# Antibody substitutions at the surface of SdhE

The antibody Fv described here covered a largely helical surface of the FAD assembly factor SdhE from Rhodospirillales, along with part of its C-terminal tail. This surface mixed hydrophobic side chains with acidic and basic ones. All structures and binding outcomes below were predicted by computation, and none was measured in an experiment.

Target sequence: MTRADTPPSSPDGLPPDGPTREARVKRLKFRSGHRGTKELDILFGAFAERHLDGMAAAELDAFERLLDLPDLEVYDWISGAAEPPAGPVGALVARIRAFRFRPEV

Starting Fv: VH: EVQLVESGGGLVQPGGSLRLSCAASGFTISNSYMHWVRQAPGKGLEWVGWIDLYDGSTNYADSVKGRFTISADTSKNTAYLQMNSLRAEDTAVYYCARMGAQAVIGFLVLLFIEYWGQGTLVTVSS VL: DIQMTQSPSSLSASVGDRVTITCRASQDVRLLLAWYQQKPGKAPKLLIYSIDYLQSGVPSRFSGSGSGTDFTLTISSLQPEDFATYYCQQDFSRSSTFGQGTKVEIK

Folding the sequences together gives this model.
């Protein structure tokens, strides 16, 4: 790879010890499959593998916040037992519910 | 009953373009992924790409990325594969495939490819 | 991408034999693994999905097993109609991938 000699500089002033987008996405994919609940690990893991590479930074921020929330709350939102919060986290919950968990209507 | 019928295959010169159609009959395709899978003569199956019919997102194999485009018209239950800048190595039978089979695991319903068309042959030759 | 490696690439067997085909993924594919049968000139046919769920209409001599990265398709007593090529497939990652196939031929 030609990048090995001259890694891209970041003129935007981002913190020097922050993750690259690729490293961030890789870590989020790992976390998605290792939440600790079988159903959530499968669903979030597959969703992350399918969609995270295409997300903008703001969507990744919301996704990371969703991964930080307790499994019990998230489980209830995904299963439909409780209403998810408004805003970007709730939008992601709706999108994840639609992914591969799509019973015939 | 679900059926998939591919059409649009044929002989085309390198650098040319071709559009394949995959007409579904039966129930709705709007709740699933559609895949294109190809098979070169005497070779194994190679995944080409998918379209998620819920949100219109797509993904492609590296070998075709930038040259092929998958789209769908859900009102016609039809998916499409637009192939541009065709190369000899694109010669294959092209299958469309659709999710159907379900595995229920707790509240989770996983979907798997169940329905395949009979395929349409694309030959890219000088 | 997740690479799927099948073993063996081909095998010869007699009617009545027990046949075992393996598939190894380069990464954990959770439960998003399926097996397909393909006969010459025909489209693939789903046999097993989610590792060990038998598709409707598939004979019970077919079974699947495994977890994570290592998977097995077993035909308990090979029949004449089972001479075909078999493919595993993962659909966990962004790019779905198939194994290279295993051709089962008459000995």
């Amino acid at each position: 790879m030609t990048r090995a000699d001259t890694p891209p500089s970041s003129p935007d002033g981002l913190p020097p010890d922050g993750p690259t987008r690729e490293a961030r996405v890789k870590r989020l994919k790992f976390r998605s499959g290792h939440r600790g609940t079988k159903e959530l690990d499968i669903l979030f893991g597959a969703f992350a593998e399918r969609h995270l590479d295409g997300m903008a930074a703001a969507e990744l921020d919301a996704f990371e916040r969703l991964l930080d929330l307790p499994d019990l709350e998230v489980y209830d939102w995904i299963s439909g037992a409780a209403e998810p919060p408004a805003g970007p986290v709730g939008a992601l919950v709706a999108r994840i519910r639609a992914f591969r968990f799509r019973p015939e209507v | 009953e679900v059926q998939l019928v591919e059409s649009g295959g044929g002989l085309v010169q390198p650098g040319g373009s071709l559009r394949l159609s995959c007409a579904a009959s039966g129930f709705t395709i709007s709740n699933s992924y559609m895949h294109w899978v190809r098979q070169a003569p005497g070779k194994g199956l190679e995944w080409v790409g998918w379209i998620d019919l819920y949100d219109g997102s797509t993904n492609y194999a590296d070998s075709v990325k930038g040259r092929f485009t998958i789209s769908a018209d859900t009102s016609k239950n039809t998916a499409y594969l637009q192939m541009n800048s065709l190369r000899a190595e694109d010669t294959a039978v092209y299958y469309c495939a659709r999710m159907g089979a379900q595995a229920v695991i707790g509240f989770l319903v996983l979907l798997f490819i169940e329905y395949w068309g009979q395929g349409t042959l694309v030959t890219v030759s000088s | 991408d997740i690479q799927m490696t099948q073993s063996p690439s081909s095998l010869s067997a007699s009617v009545g034999d027990r046949v075992t085909i393996t598939c190894r993924a380069s990464q954990d594919v959770r439960l998003l693994l399926a097996w397909y049968q393909q006969k010459p000139g025909k489209a693939p046919k789903l046999l097993i999905y989610s590792i060990d769920y038998l598709q409707s209409g598939v004979p019970s001599r077919f079974s699947g097993s495994g977890s994570g990265t290592d998977f097995t398709l077993t035909i308990s007593s090979l029949q004449p109609e089972d001479f075909a090529t078999y493919y595993c497939q993962q659909d966990f990652s962004r790019s779905s991938t198939f194994g290279q196939g295993t051709k089962v031929e008459i000995k």

Numbering runs sequentially along each chain. Antibody residues are marked VH or VL, and unmarked residues belong to the target. Each mutant was made from, and compared with, the best design at that point, called the parent.

## 1. VH D52Y + VL S93D

VH D52Y + VL S93D was disfavored by the calculation and dropped. In the parent, VH D52 in CDR-H2 formed a salt bridge with R102, and VL S93 in CDR-L3 grazed E49. The mutant could not be placed reliably. Losing the bridge or bringing a carboxylate near E49 may have been responsible.

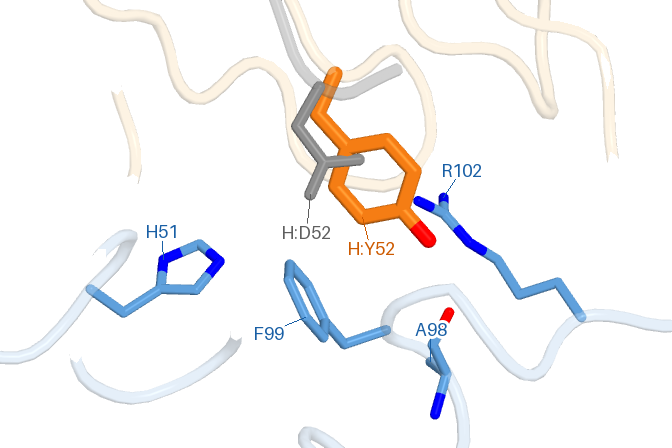
VH D52Y overlaid on the parent's pose near target F99 and R102, with the old side chain gray, the new one orange and target residues blue. Each close-up shows one of several predicted models, with close polar atoms joined by dashes; a bond that most other predictions lack is treated as absent in the text.

## 2. VL D91N + VL R94D

With VL D91N + VL R94D, predicted affinity increased greatly, and this mutant became the parent. VL D91 had formed salt bridges with R50 and R100, whereas the asparagine made a backbone hydrogen bond to R100. VL R94 had bonded to the E49 backbone and paired with D53 while lying against R50; the aspartate paired with R50 instead. VH F107 also gained contact with L43, and VL R30 with I42. Relieving repulsion beside R50 plausibly helped, though neither CDR-L3 substitution was tested alone.

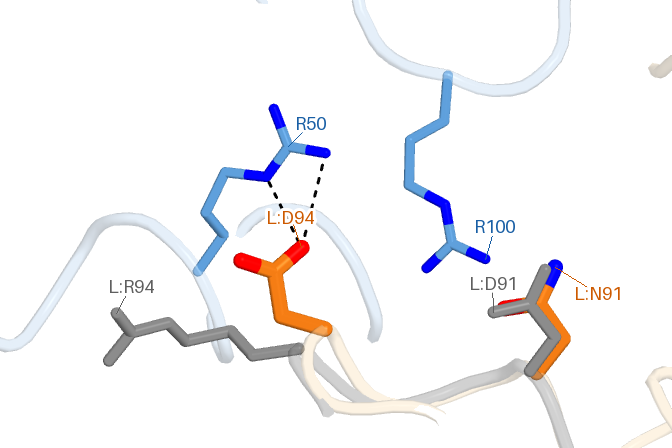
VL D91N + VL R94D with target R50 and R100, the old binder overlaid on the new pose.

## 3. VH F107H

VH F107H underperformed badly in silico and was discarded. This CDR-H3 phenylalanine had nestled among E39, L40, L43, Y75, I78 and S79. Histidine gave no dependable binding geometry, probably because its smaller, polar ring suited this mostly hydrophobic patch poorly.

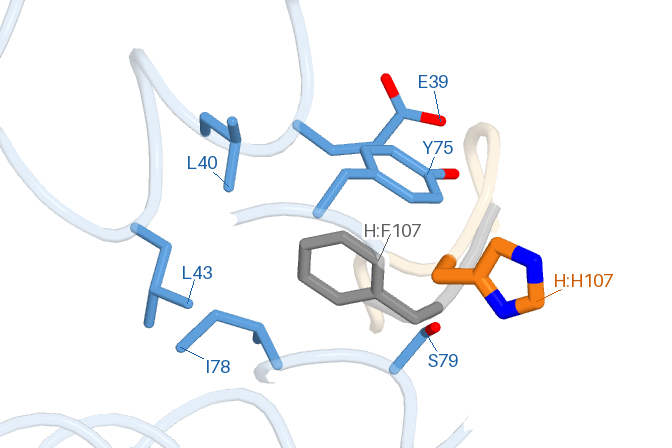
VH F107H overlaid on the parent's pose among target L40, L43, Y75 and I78.

## 4. VH V109F

Predicted affinity decreased sharply with VH V109F, so the parent stayed. The CDR-H3 valine had made a main-chain hydrogen bond with F101 and rested against R102 and P103. The mutant's placement was uncertain, and these contacts did not explain why phenylalanine fared so poorly in this parent.

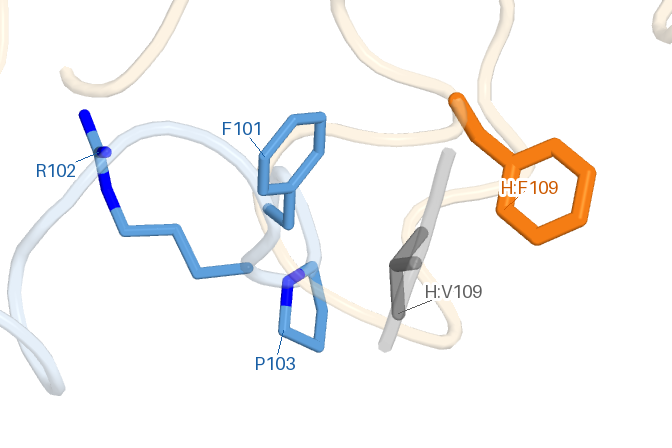
VH V109F overlaid on the parent's pose beside target F101, R102 and P103.

## 5. VH Y54F + VH I105W

The calculation strongly disfavored VH Y54F + VH I105W, and neither was kept. VH Y54 had leaned on R102, and VH I105 in CDR-H3 on K38 and E39. No convincing complex emerged. The bulky tryptophan may have crowded the target helix, but loss of the tyrosine hydroxyl could also have mattered.

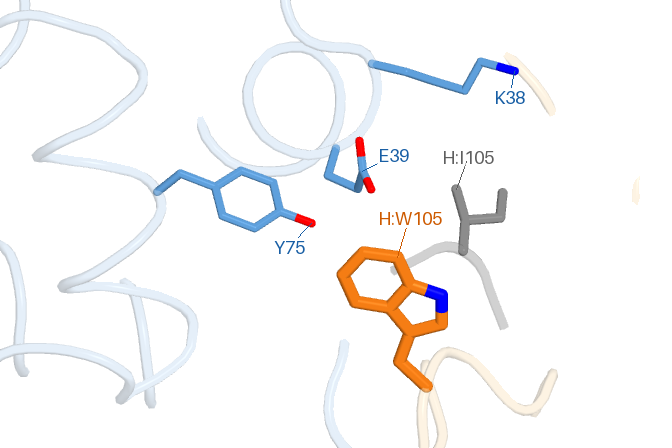
VH I105W overlaid on the parent's pose near target K38, E39 and Y75.

## 6. VH F107M + VL F92P

VH F107M + VL F92P was expected to hurt binding severely and was rejected. The parent's VH F107 occupied the patch around L43 and Y75, while VL F92 covered G45 and A46 and made a backbone hydrogen bond to R100. The mutant had no trustworthy pose. Both aromatic rings were gone, and proline may also have distorted CDR-L3.

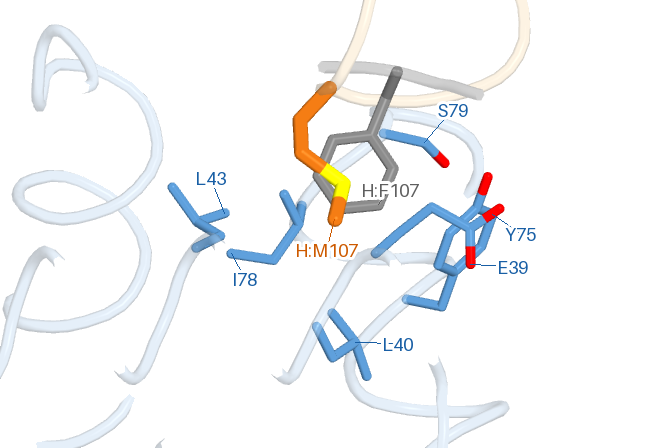
VH F107M with target E39, L43, Y75 and I78.

## 7. VH R98Y + VH F107S

The modelled interface deteriorated greatly with VH R98Y + VH F107S, leaving the parent in place. VH R98, at the base of CDR-H3, had formed a salt bridge with E104. Tyrosine lacked that charge, and serine offered little to the hydrophobic patch around VH F107. Either loss could explain why no reliable complex was predicted.

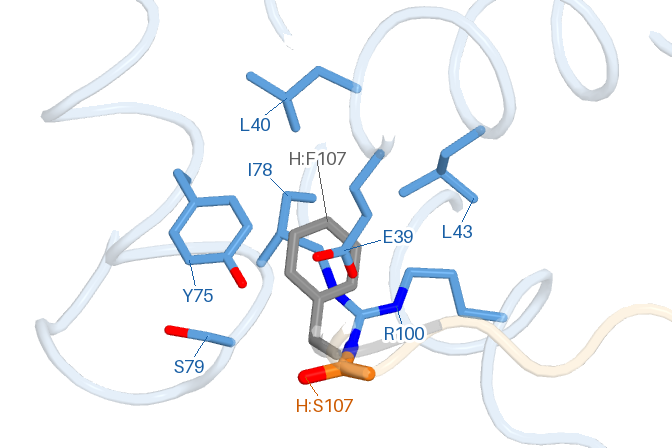
VH F107S with target L43, Y75, I78 and R100.

## 8. VL R30Y

VL R30Y outperformed the parent in silico and was carried forward. Like the arginine, this CDR-L1 tyrosine hydrogen-bonded to the G33 backbone and contacted I42, but it also lay against G33. VH L110 gained contact with I42 as well. A flat ring probably fitted the surface at this glycine more closely than a flexible, charged chain.

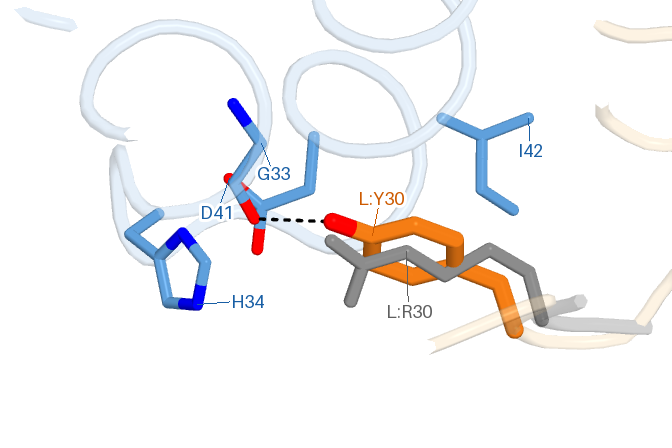
VL R30Y with target G33, H34, D41 and I42.

## 9. VH Y54Q + VH L108S

VH Y54Q + VH L108S brought a large decrease in predicted affinity and was set aside. VH Y54 had contacted R102, and VH L108 in CDR-H3 had sat among E39, I42, L43 and F101. The mutant could not be positioned with confidence. Serine probably left that hydrophobic surface poorly covered, although losing the tyrosine ring may have contributed.

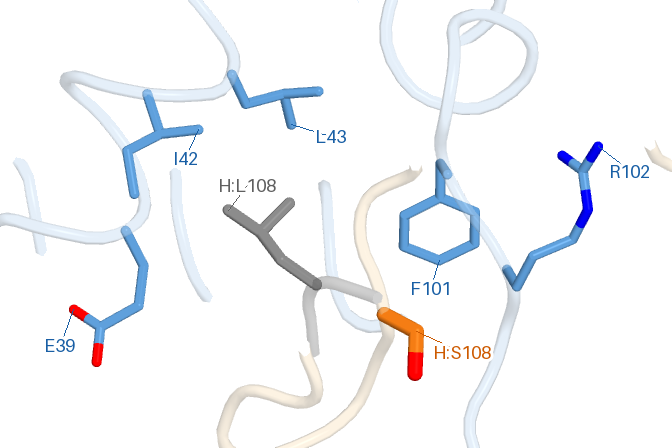
VH L108S with target E39, I42, L43 and F101.

## 10. VH L108I + VL L54K

Predicted affinity was essentially unchanged by VH L108I + VL L54K, and the parent was retained. Isoleucine still reached E39, I42 and F101, though both it and VH F107 lost contact with L43. VL position 54, in CDR-L2, made no lasting target contact as either residue. A similarly sized aliphatic side chain thus appeared acceptable at VH position 108.

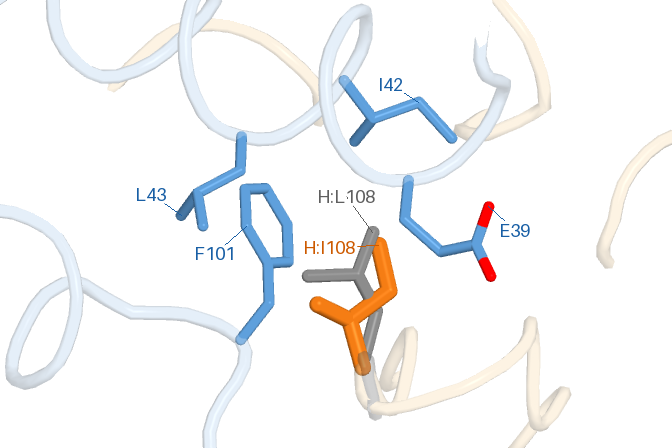
VH L108I with target E39, I42, L43 and F101.

## 11. VH L110G + VL F92D

VH L110G + VL F92D was heavily disfavored by the calculation and went no further. VH L110 in CDR-H3 had touched I42 and F101, and VL F92 had covered G45 and A46 while bonding to R100. No credible pose remained. Glycine removed a hydrophobic side chain and aspartate put charge by a nonpolar helix face, either of which could have been costly.

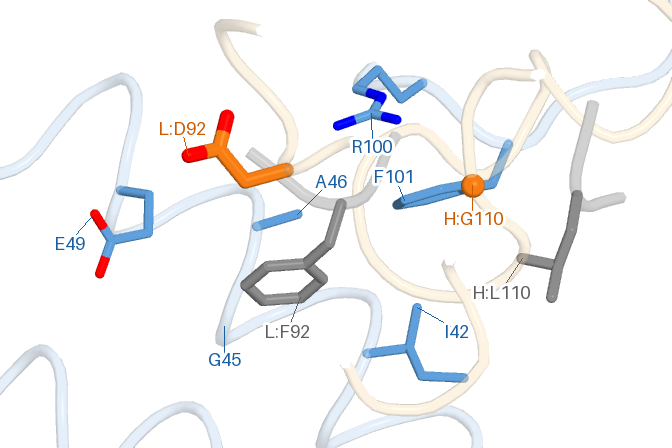
VH L110G + VL F92D overlaid on the parent's pose near target I42, G45, A46 and F101.

## 12. VH S32N + VL S93A

VH S32N + VL S93A performed about as well as the parent in silico and was not adopted. In CDR-H1, the asparagine turned a marginal contact with E104 into a hydrogen bond. VL position 93 only brushed R100 before and after. The new bond may have done little more than replace bonds to water.

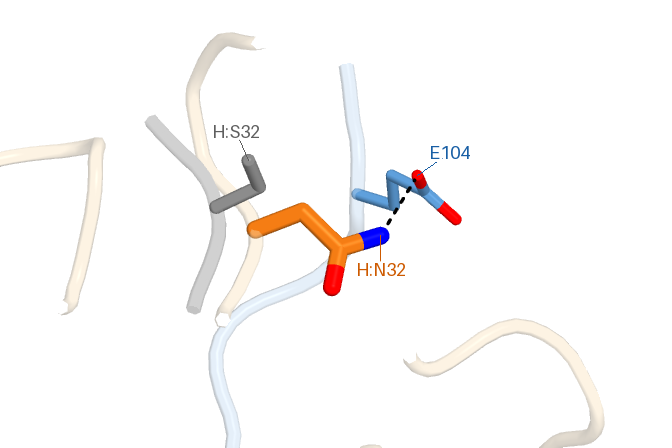
VH S32N with target E104.

## 13. VH V109F + VL D94S

The modelled interface improved with VH V109F + VL D94S, which became the parent. VH F109 preserved the valine's main-chain bond with F101 and its contacts with R102 and P103. VL S94 gave up the salt bridge to R50 but stayed against it and added a backbone hydrogen bond to E49. R50 gained hydrogen bonds with VH T58 and VH N59, and VH Y33 met R100, while VL Y30 lost its packing against G33.

VH V109F alone had been strongly disfavored in mutant 4, so its effect apparently depended on context. VL S94, the earlier VL R30Y or both may have made the difference.

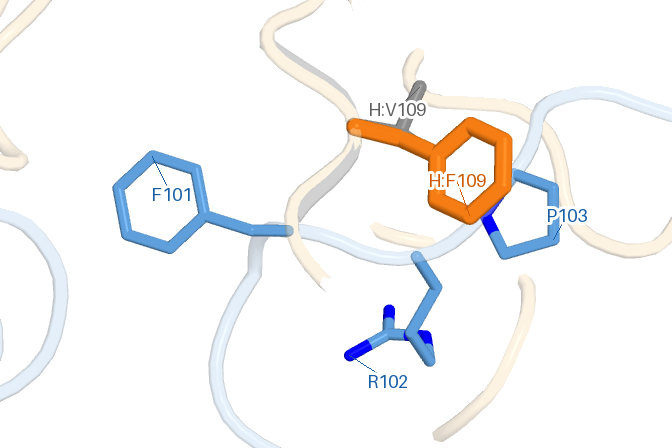
VH V109F with target F101, R102 and P103.

## 14. VL L31V + VL S94N

VL L31V + VL S94N underperformed by a wide margin in silico and was dropped. VL L31 in CDR-L1 had skimmed K38 and I42, and valine skimmed only I42. VL N94 remained against R50 but lacked the bond to E49. The bonds from VH T58 and VH N59 to R50 disappeared, as did the contact of VH Y33 with R100. Asparagine may have disturbed the arrangement around R50, though the valine's share was unresolved.

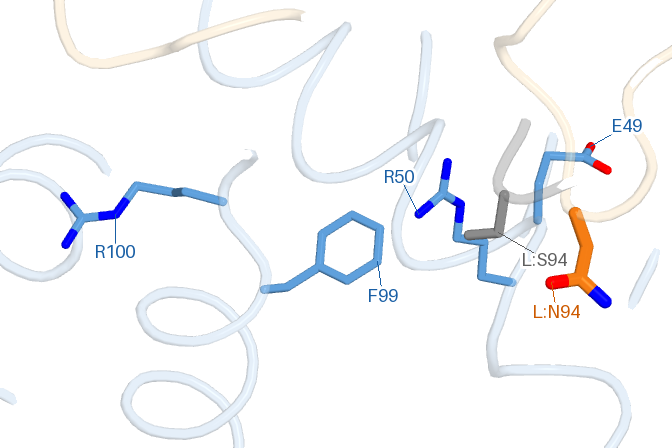
VL S94N with target E49, R50, F99 and R100.

## 15. VH N59D + VH F109L

VH N59D + VH F109L was expected to hurt binding, and the parent stood. VH D59 replaced a hydrogen bond and packing against R50 with a salt bridge. VH L109 kept the main-chain bond with F101 but lost R102 and P103. Elsewhere, VH Y33 bonded to the R100 backbone, VH W50 touched R100 and VL Q27 bonded to E49. However, VH T58 lost its bond to R50, VH R98 its bridge to E104 and VH F107 its contact with L43. The gains, mostly polar, apparently did not offset the losses.

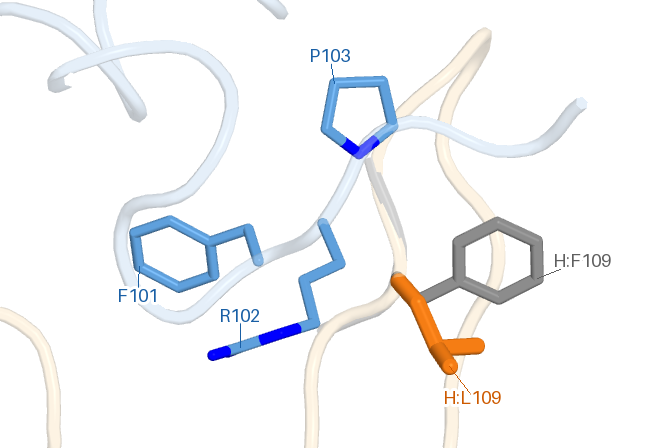
VH F109L with target F101, R102 and P103.

## The final design and what the predictions favored

Mutant 13 was the best design overall, with predicted affinity far above that of the starting Fv. Relative to the start, it carried VH V109F + VL R30Y + VL D91N + VL R94S, and its interface was modelled with confidence.

Final Fv: VH: EVQLVESGGGLVQPGGSLRLSCAASGFTISNSYMHWVRQAPGKGLEWVGWIDLYDGSTNYADSVKGRFTISADTSKNTAYLQMNSLRAEDTAVYYCARMGAQAVIGFLFLLFIEYWGQGTLVTVSS VL: DIQMTQSPSSLSASVGDRVTITCRASQDVYLLLAWYQQKPGKAPKLLIYSIDYLQSGVPSRFSGSGSGTDFTLTISSLQPEDFATYYCQQNFSSSSTFGQGTKVEIK

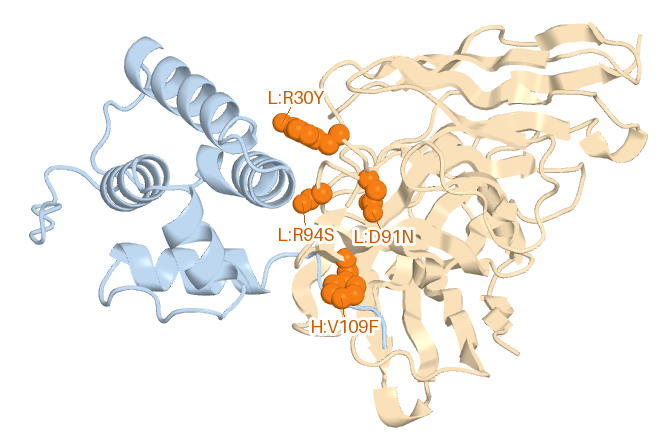
The final complex, with the target pale blue, the binder pale orange and side chains that differ from the start as orange spheres.

The predictions favored a hydrophobic CDR-H3 at the center of the interface. This meant phenylalanine at VH 107 against L43, Y75 and I78, and leucine or isoleucine at VH 108 beside I42 and F101. VH L110 on F101 and the VL F92 ring over G45 and A46 also seemed worth preserving, though that evidence came from paired substitutions. VH 109 held F101 through its backbone, and its preferred side chain depended on context.

Around this core, the calculation favored tyrosine at VL 30 near G33 and I42. The best combination had neutral, polar VL N91 and VL S94, left R50 hydrogen-bonded to CDR-H2, and kept salt bridges from VH D52 to R102 and from VH R98 to E104.

The predictions argued against putting small or polar residues in the hydrophobic core, against removing those salt bridges and, more tentatively, against arginine beside R50. An added hydrogen bond or charge pair did not guarantee higher predicted affinity, particularly when packing was lost with it.